Editing an antibody against a bacterial DUF2384 protein

The target is a bacterial DUF2384 domain-containing protein, or possibly one domain of it: MFYANWTEEIIPALGNKTPRQALMTEKGRRAVIELLKTYEHDETRRVRDQGGEPSDFGFLWERLGLVRE

The starting antibody Fv, with its heavy chain (HC) and light chain (LC) each numbered sequentially, is: VH: EVQLLESGGGLVQPGGSLRLSCAASGFTFSLYYMAWVRQAPGKGLEWVSRINNKGDVIHYADSVKGRFTISRDNSKNTLYLQMNSLRAEDTAVYYCAGNTKSITIFGRNIYPYVFDHWGQGTLVTVSS VL: DIQMTQSPSSLSASVGDRVTITCRASQSIILKLAWYQQKPGKAPKLLIYKATNLQTGVPSRFSGSGSGTEFSLTISGLQPDDFATYYCQQTYGDIWTFGQGTKVEIK

Modelled complex:
């Protein structure tokens, strides 16, 4: 639910822009990358601490034309 | 509605032991990680330890590692801190803290690892 | 250990002022930062999580910004109720750390 249309949603962490809008500047691009890394860090810790199958956020990176790291 | 109530603080001599308890209510305790945070008189906050929902993933601050043991009993909705080999620098108010936040991402819950609920604290004084 | 350094250590301001508190991490913590408010004799209260997300029930005059190594908490239109000490905290590592605190005094 939270990520159903994430690339098209207004995100407060991105200065109230969508991820696609934020990508129009280098500052915004860095912010989107930091946010995606935060989601992946949260997921890795959740799996380590509480078990379960890891979610793969690779489709968000691909949908936005971004490369990890 | 969420309530965390610490007990077991008191005055103890250096080298002594105390066991703190934290009774939890108003949420499903067994779903969430818990932590202990302390504050020496007139000083800032210091994280002490955390424990996952099942009780099998545990971390300690270096200052207490080997002397303190965090545990939980999910059937009693209670968090514990066993404090051994106490030192003067362990004198502090000890807070029970927890997270009840979750965010659903692709059908899975993500826990942001913050302390959105705190107890009132219990004072531990280590003095001769 | 990831060290968190807050500045200033204390400040005085008038009701209605805008104040900004900063928190610097010794390495990148991405967005893994929270802000807490603590009033004398009371437990801390969560204000902001993941650097920018306002906790439910916290007045909108509080806002957070930053990522990586530098973060800020801003209070726009300071109120008498905002007299308190403010702490940042990182949860990026396995060892969690708080900043040393910033005391805000209302003139």
């Amino acid at each position: 639910m939270f990520y159903a249309n994430w690339t098209e949603e207004i995100i407060p962490a991105l200065g109230n822009k969508t991820p696609r809008q934020a990508l129009m500047t280098e500052k915004g691009r860095r912010a989107v990358i930091e946010l995606l890394k935060t989601y992946e860090h949260d997921e890795t810790r959740r799996v380590r601490d509480q078990g379960g199958e890891p979610s793969d956020f690779g489709f968000l990176w691909e949908r936005l034309g971004l490369v990890r790291e | 509605e969420v309530q965390l109530l610490e007990s077991g603080g008191g005055l103890v001599q250096p080298g002594g032991s105390l066991r703190l308890s934290c009774a939890a209510s108003g949420f499903t305790f067994s779903l969430y990680y818990m932590a202990w945070v302390r504050q020496a008189p007139g000083k800032g906050l210091e994280w002490v330890s955390r424990i996952n929902n099942k009780g099998d993933v545990i971390h300690y601050a270096d200052s207490v590692k080997g002397r303190f043991t965090i545990s939980r009993d999910n059937s009693k909705n209670t968090l514990y801190l066993q404090m051994n080999s106490l030192r003067a620098e362990d004198t502090a108010v000890y807070y029970c803290a927890g997270n009840t936040k979750s965010i659903t991402i692709f059908g899975r819950n993500i826990y942001p690892y913050v302390f959105d609920h705190w107890g009132q604290g219990t004072l531990v004084t280590v003095s001769s | 250990d990831i060290q968190m350094t807050q500045s200033p250590s204390s400040l005085s301001a008038s009701v209605g002022d805008r104040v900004t508190i900063t928190c610097r991490a010794s390495q990148s913590i991405i967005l893994k930062l929270a802000w807490y408010q603590q009033k004398p004799g009371k437990a801390p209260k969560l204000l902001i999580y993941k650097a920018t997300n306002l906790q439910t029930g916290v007045p909108s005059r509080f806002s957070g910004s930053g990522s990586g190594t530098e973060f800020s908490l801003t209070i726009s239109g300071l109120q008498p109720d905002d007299f308190a000490t403010y702490y940042c905290q990182q949860t990026y590592g396995d060892i969690w750390t708080f900043g040393q605190g910033t005391k805000v005094e209302i003139k």

Every structure and outcome here comes from computation, with nothing measured in an assay.

The first variant, HC T104Y with LC G93R, ranks about level with the starting design. Tyr104 in CDR-H3 only grazes target Phe2, where threonine had no steady contact. In CDR-L3, Arg93 keeps glycine's hydrogen bond to target Arg45, which uses the backbone and needs no particular side chain. Neither edit is kept.

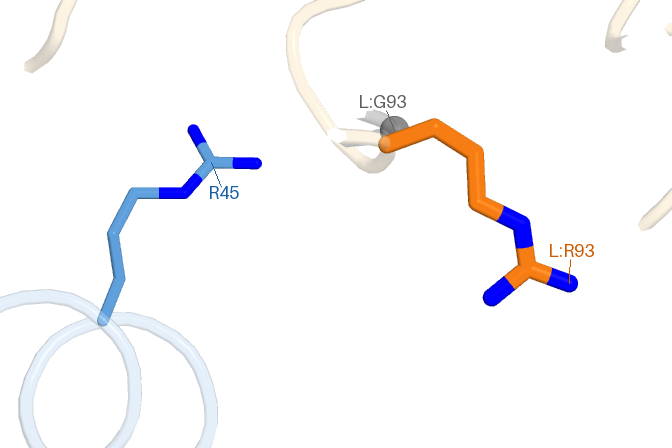
LC G93R near target Arg45, with the old side chain in gray, the new in orange and target residues in blue, as in all the close-ups. In every panel, a dashed line is a polar contact in that particular model; the text follows the consensus of the predictions, so the two can differ.

LC K32E is predicted to boost binding. This CDR-L1 position rests against target His41, within reach of both Asp42 and Arg45. Lysine formed a salt bridge with Asp42 but put its positive charge near Arg45. Glutamate reverses the arrangement, pairing with Arg45 and sitting near the like-charged Asp42. The gain comes despite losses elsewhere, including HC Arg50's salt bridge to target Asp49. Arg45 seems the more useful partner here, perhaps because LC Lys50 already pairs with Asp42. This variant becomes the parent sequence for further edits.

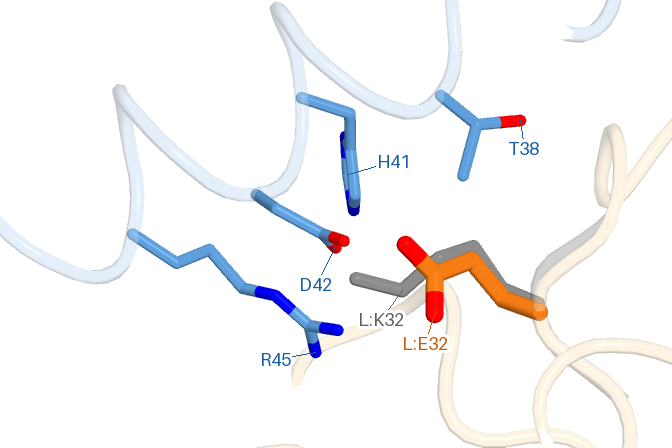
LC K32E among target Thr38, His41, Asp42 and Arg45.

HC T104D/R108K with LC T52S ranks better than the parent sequence. In CDR-H3, Lys108 gives up arginine's contact with target Phe57, lies along Arg46 and hydrogen bonds to Ser55. Asp104 comes near target Glu43, a like charge, while Ser52 in CDR-L2 loses threonine's hydrogen bond to the backbone of target Ala13. HC Phe106 also loses some packing. These mixed changes offer no clear explanation for the gain, and all three edits are carried forward.

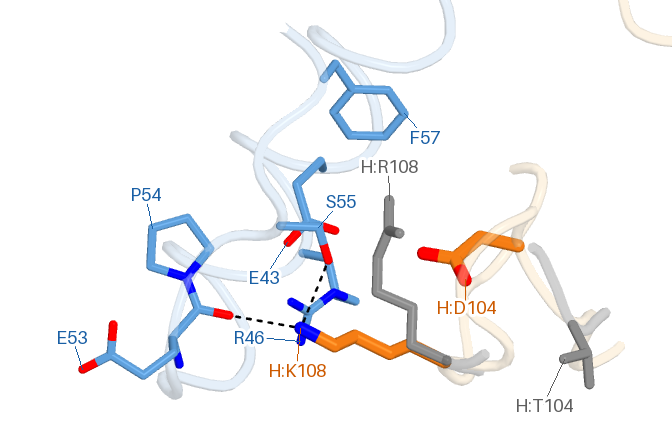
HC R108K and T104D, with target residues including Glu43, Arg46, Ser55 and Phe57.

The calculation favors HC V114A with LC T91D. Position 114 in CDR-H3 has no steady target contact either way, and Asp91 in CDR-L3 keeps threonine's backbone hydrogen bond to target Arg45. Elsewhere, HC Tyr111 now packs against Arg45, and HC Asp104 is no longer close to target Glu43. Extra negative charge may suit the area around Arg45, but no new salt bridge appears and neither edit is tested alone. Both join the parent sequence.

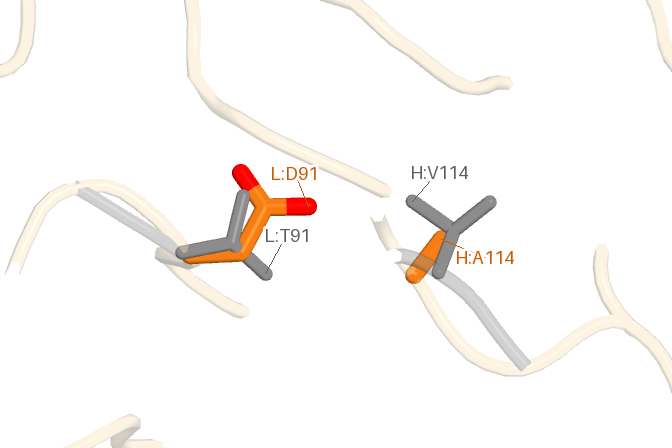
LC T91D and HC V114A, with no target residue near enough to draw.

HC K108F/Y111E is expected to reduce affinity sharply. Phe108 trades lysine's contact, at this stage with target Phe2, for the aromatic rings of Tyr3 and Phe57. The bigger change is further along CDR-H3, where Tyr111 lay across target Asp42, Arg45 and Arg46 and hydrogen bonded to Asp49. Glu111 does none of this and merely brushes Gln50. Losing the tyrosine is a likely cause, though the pair cannot settle that, and the parent sequence stays.

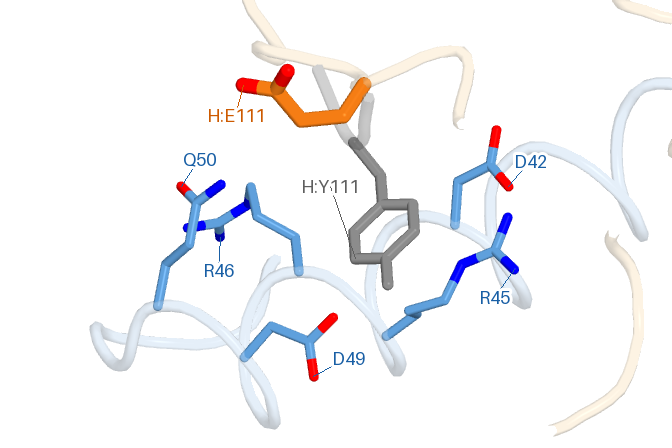
HC Y111E beside target Asp42, Arg45, Arg46, Asp49 and Gln50.

HC D56N with LC G93S leaves the ranking essentially unchanged. Position 56 in CDR-H2 makes no steady contact as either residue, and Ser93, like the glycine it replaces, has only a marginal contact with target Arg45. Neither side chain finds a partner, and the edits are dropped.

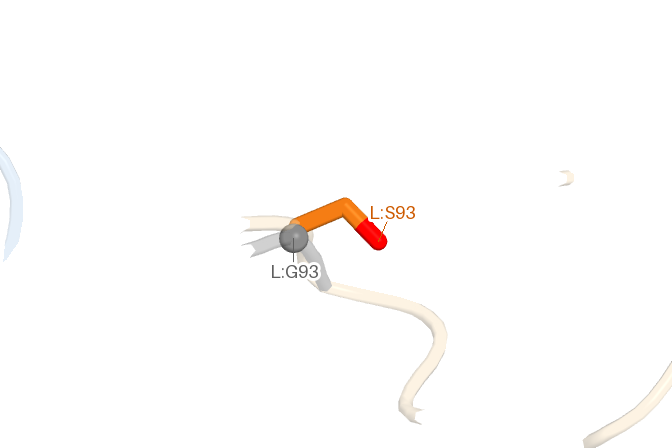
LC G93S, with no target residue within drawing range.

HC D56N alone also ranks about the same, and is not kept. Removing this negative charge makes or breaks no steady contact. Comparison with the previous variant suggests that the serine at LC 93 was neutral too.

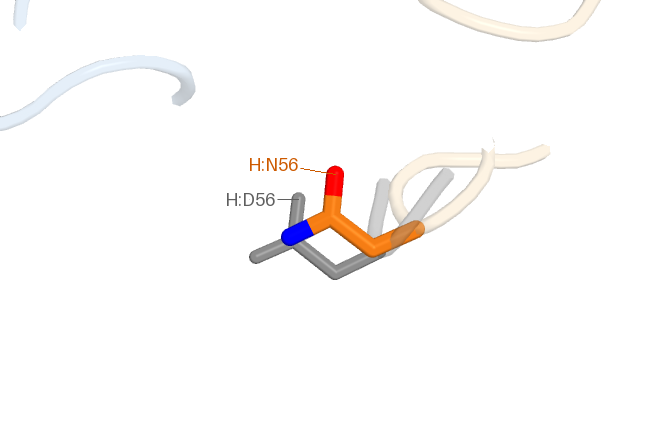
HC D56N, shown without target residues because none lies close enough.

HC Y111L ranks far worse. Leucine still touches target Asp42, but loses the packing against Arg45 and Arg46 and has no hydroxyl to offer Asp49. The antibody shifts on the target, picking up other contacts that do not make up the loss. This single edit suggests that hydrophobicity is not enough: tyrosine supplies a flat ring for the long arginine side chains to lie against and a polar tip for the aspartate. Tyr111 stays.

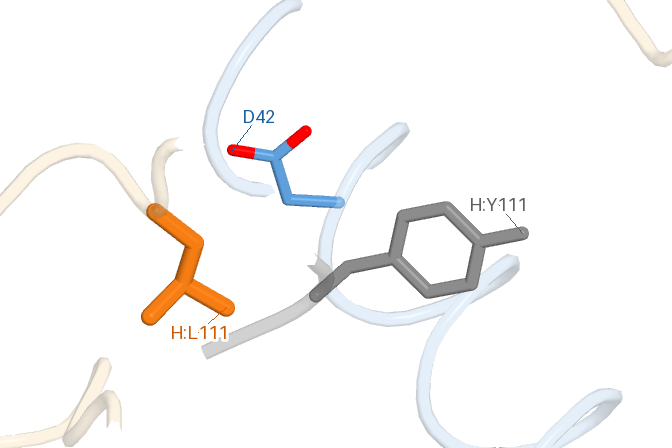
HC Y111L near target Asp42, with the old binder laid onto the new pose.

LC E32R is predicted to diminish binding greatly. Arginine keeps the contact with target His41 and forms a salt bridge to Asp42, as the original lysine did, but gives up the one to Arg45. Both positive residues have now fared worse than glutamate, which supports the inference that this position is best spent pairing with Arg45. The parent sequence keeps Glu32.

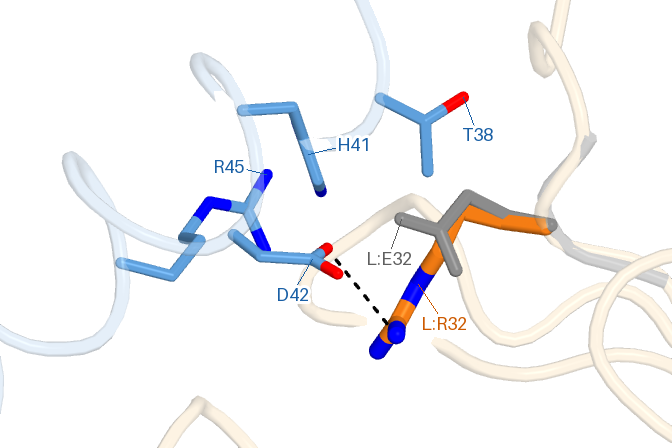
LC E32R with target Thr38, His41, Asp42 and Arg45.

HC Y33S with LC K50R is strongly disfavored by the calculation. In CDR-H1, Tyr33 hydrogen bonded to target Asp49 and Gln50, and serine, despite having a hydroxyl, appears too short to reach them. In CDR-L2, Arg50 preserves lysine's salt bridge to target Asp42 and adds contact with Thr38. The missing tyrosine is the more obvious suspect, although the arginine cannot be cleared. Both edits are discarded.

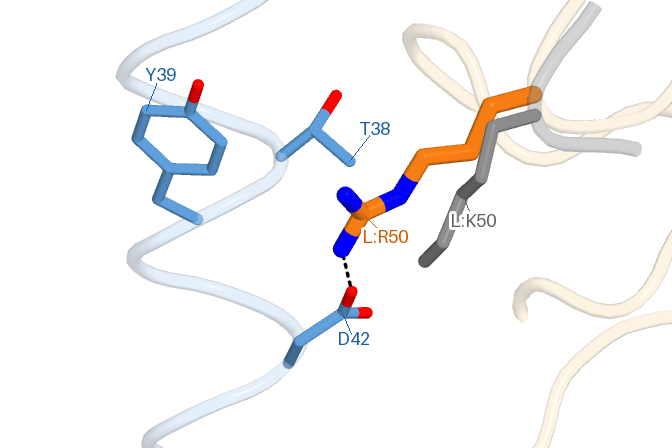
LC K50R next to target Thr38, Tyr39 and Asp42.

HC K108R, restoring the starting residue, ranks worse. Arginine leaves target Phe2 to form a salt bridge with Glu43 and a hydrogen bond with Ser55, while pressing against the like-charged Arg46. Meanwhile HC Tyr111 loses its packing on target Asp42 and Arg45, and HC Tyr33 its bond to Gln50. The new contacts may come at the expense of more valuable ones, so lysine remains.

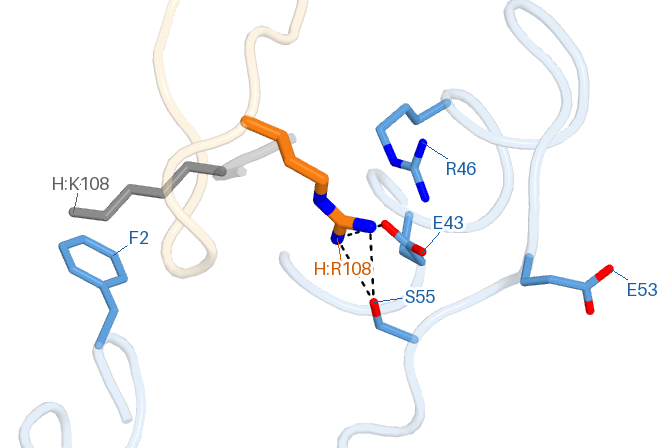
HC K108R with target Phe2, Glu43, Arg46, Glu53 and Ser55.

Combining HC K108R with LC I30L gives no clear change from the parent sequence. Leu30 in CDR-L1 covers target Lys37, Thr38 and His41 just as isoleucine did. Arg108 again pairs with target Glu43, but now packs and hydrogen bonds with Tyr3, and HC Tyr111 keeps its contacts. The leucine may offset the arginine's cost, or the arginine may simply settle differently between predictions. Neither edit is adopted.

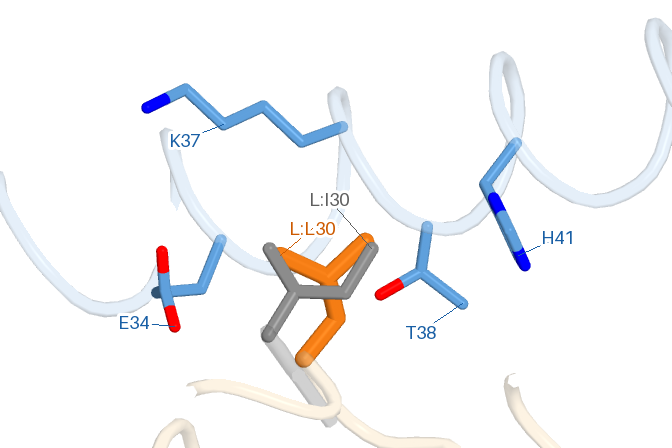
LC I30L against target Glu34, Lys37, Thr38 and His41.

A large drop in affinity is expected for HC Y33M with LC Y92F. Methionine loses Tyr33's hydrogen bonds to target Asp49 and Gln50. In CDR-L3, Phe92 retains the packing and backbone hydrogen bond with target His41, but its backbone no longer bonds to Arg45. Both variants lacking HC Tyr33 rank far lower, which points to that residue, though each carries another edit. The parent sequence is unchanged.

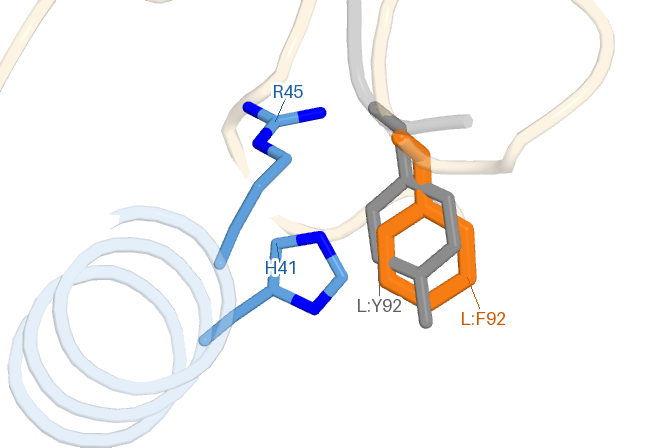
LC Y92F beside target His41 and Arg45.

LC E32M/Y92L ranks far worse, and the prediction cannot place the antibody reliably, so there are no new contacts to read. The edits remove the charge that paired with target Arg45 and the ring that rested on His41. Weakening both holds on the same helix may be too much, and the variant is set aside.

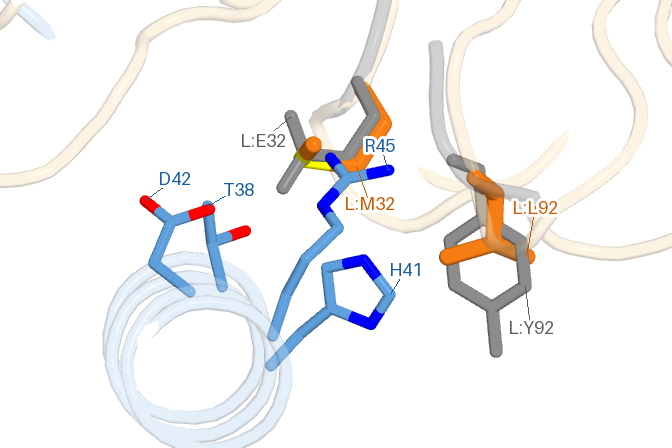
LC E32M and Y92L with target Thr38, His41, Asp42 and Arg45.

HC T100S with LC W96Y is expected to enhance affinity. Position 100 in CDR-H3 has no steady target contact before or after, and Tyr96 in CDR-L3 only skims target Arg45, as tryptophan did. LC Glu32 even loses its contact with target Thr38. The contacts do not account for the gain, though smaller side chains might let the loops settle better. Both edits enter the parent sequence.

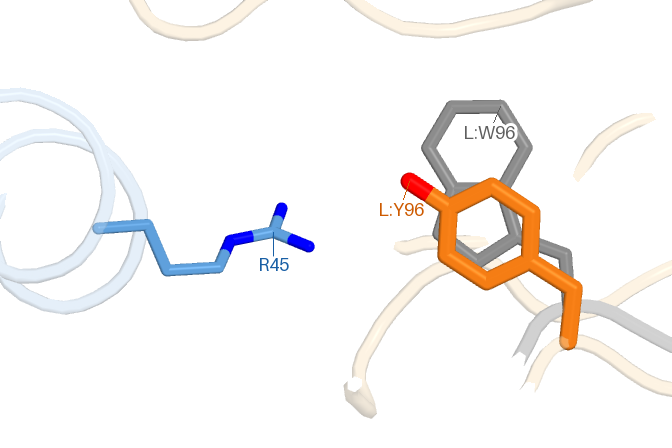
LC W96Y near target Arg45.

HC N109D with LC L31N/Y96W is heavily disfavored, and yields no trustworthy binding pose. In the parent sequence, Leu31 of CDR-L1 packs against target Glu34, Leu35 and Thr38, a job that polar asparagine is probably ill suited to. Asn109 of CDR-H3 bonds to target Arg46 through its backbone, and Y96W undoes part of the previous gain's edit pair. The blame cannot be divided among the three, and none is kept.

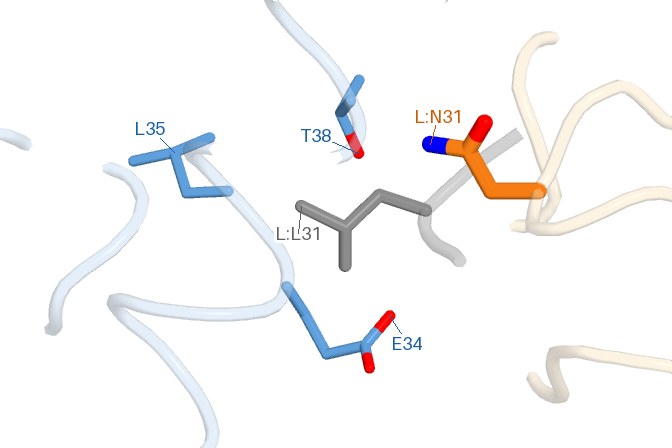
LC L31N with target Glu34, Leu35 and Thr38.

HC V57L/D104T/K108V is predicted to diminish binding by a wide margin. Leu57 in CDR-H2 adds target Arg48 to valine's contact with Asp49, and Val108 nestles among target Tyr3, Tyr39 and Phe57. However, the salt bridge that Lys108 makes with target Glu43 in the current parent sequence is gone, as is Asp104's hydrogen bond to Tyr3. HC Tyr111 and LC Tyr92 also lose contacts with target Arg45. The added packing apparently cannot replace these interactions, and the variant is dropped.

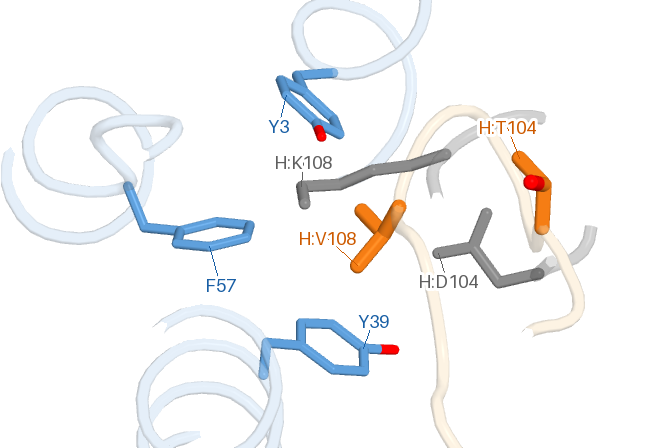
HC K108V and D104T with target Tyr3, Tyr39 and Phe57, the old binder laid onto the new pose.

The best design carries HC T100S/T104D/R108K/V114A and LC K32E/T52S/T91D/W96Y. It ranks far better than the start, and its interface is predicted with confidence: VH: EVQLLESGGGLVQPGGSLRLSCAASGFTFSLYYMAWVRQAPGKGLEWVSRINNKGDVIHYADSVKGRFTISRDNSKNTLYLQMNSLRAEDTAVYYCAGNSKSIDIFGKNIYPYAFDHWGQGTLVTVSS VL: DIQMTQSPSSLSASVGDRVTITCRASQSIILELAWYQQKPGKAPKLLIYKASNLQTGVPSRFSGSGSGTEFSLTISGLQPDDFATYYCQQDYGDIYTFGQGTKVEIK

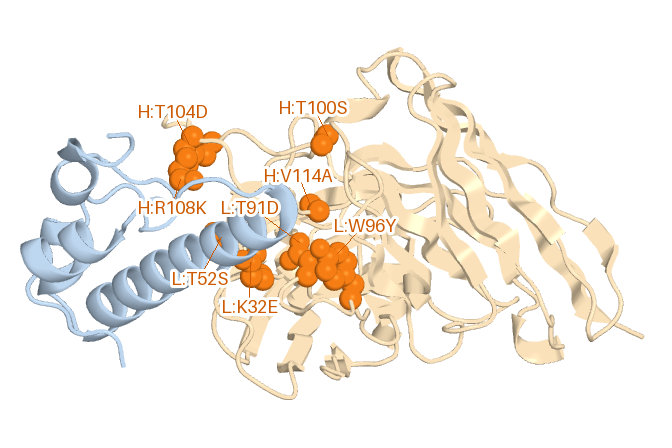
The final complex, with the target in pale blue, the binder in pale orange and side chains that differ from the start as orange spheres.

The predictions favor a binder built around the target helix running from Glu34 to Gln50, and especially around Arg45. The clearest preferences, each backed by single edits, are glutamate at LC 32 to pair with Arg45 and tyrosine at HC 111 to cover Asp42, Arg45 and Arg46 while bonding to Asp49. Lysine at HC 108, near target Phe2, Tyr3 and Glu43, is more modestly preferred over arginine.

Combined edits and modelled contacts also support a long hydrogen-bonding side chain, tyrosine, at HC 33 for target Asp49 and Gln50, aliphatic residues at LC 30 and 31 along the helix, and tyrosine at LC 92 against His41. LC Lys50 and Asp94 supply opposite charges for target Asp42 and Arg48. HC 56 and LC 93 appear tolerant of the substitutions tried. The calculation argues against positive charge at LC 32, against removing the interface tyrosines, and against new contacts that come at the cost of those around target Arg45.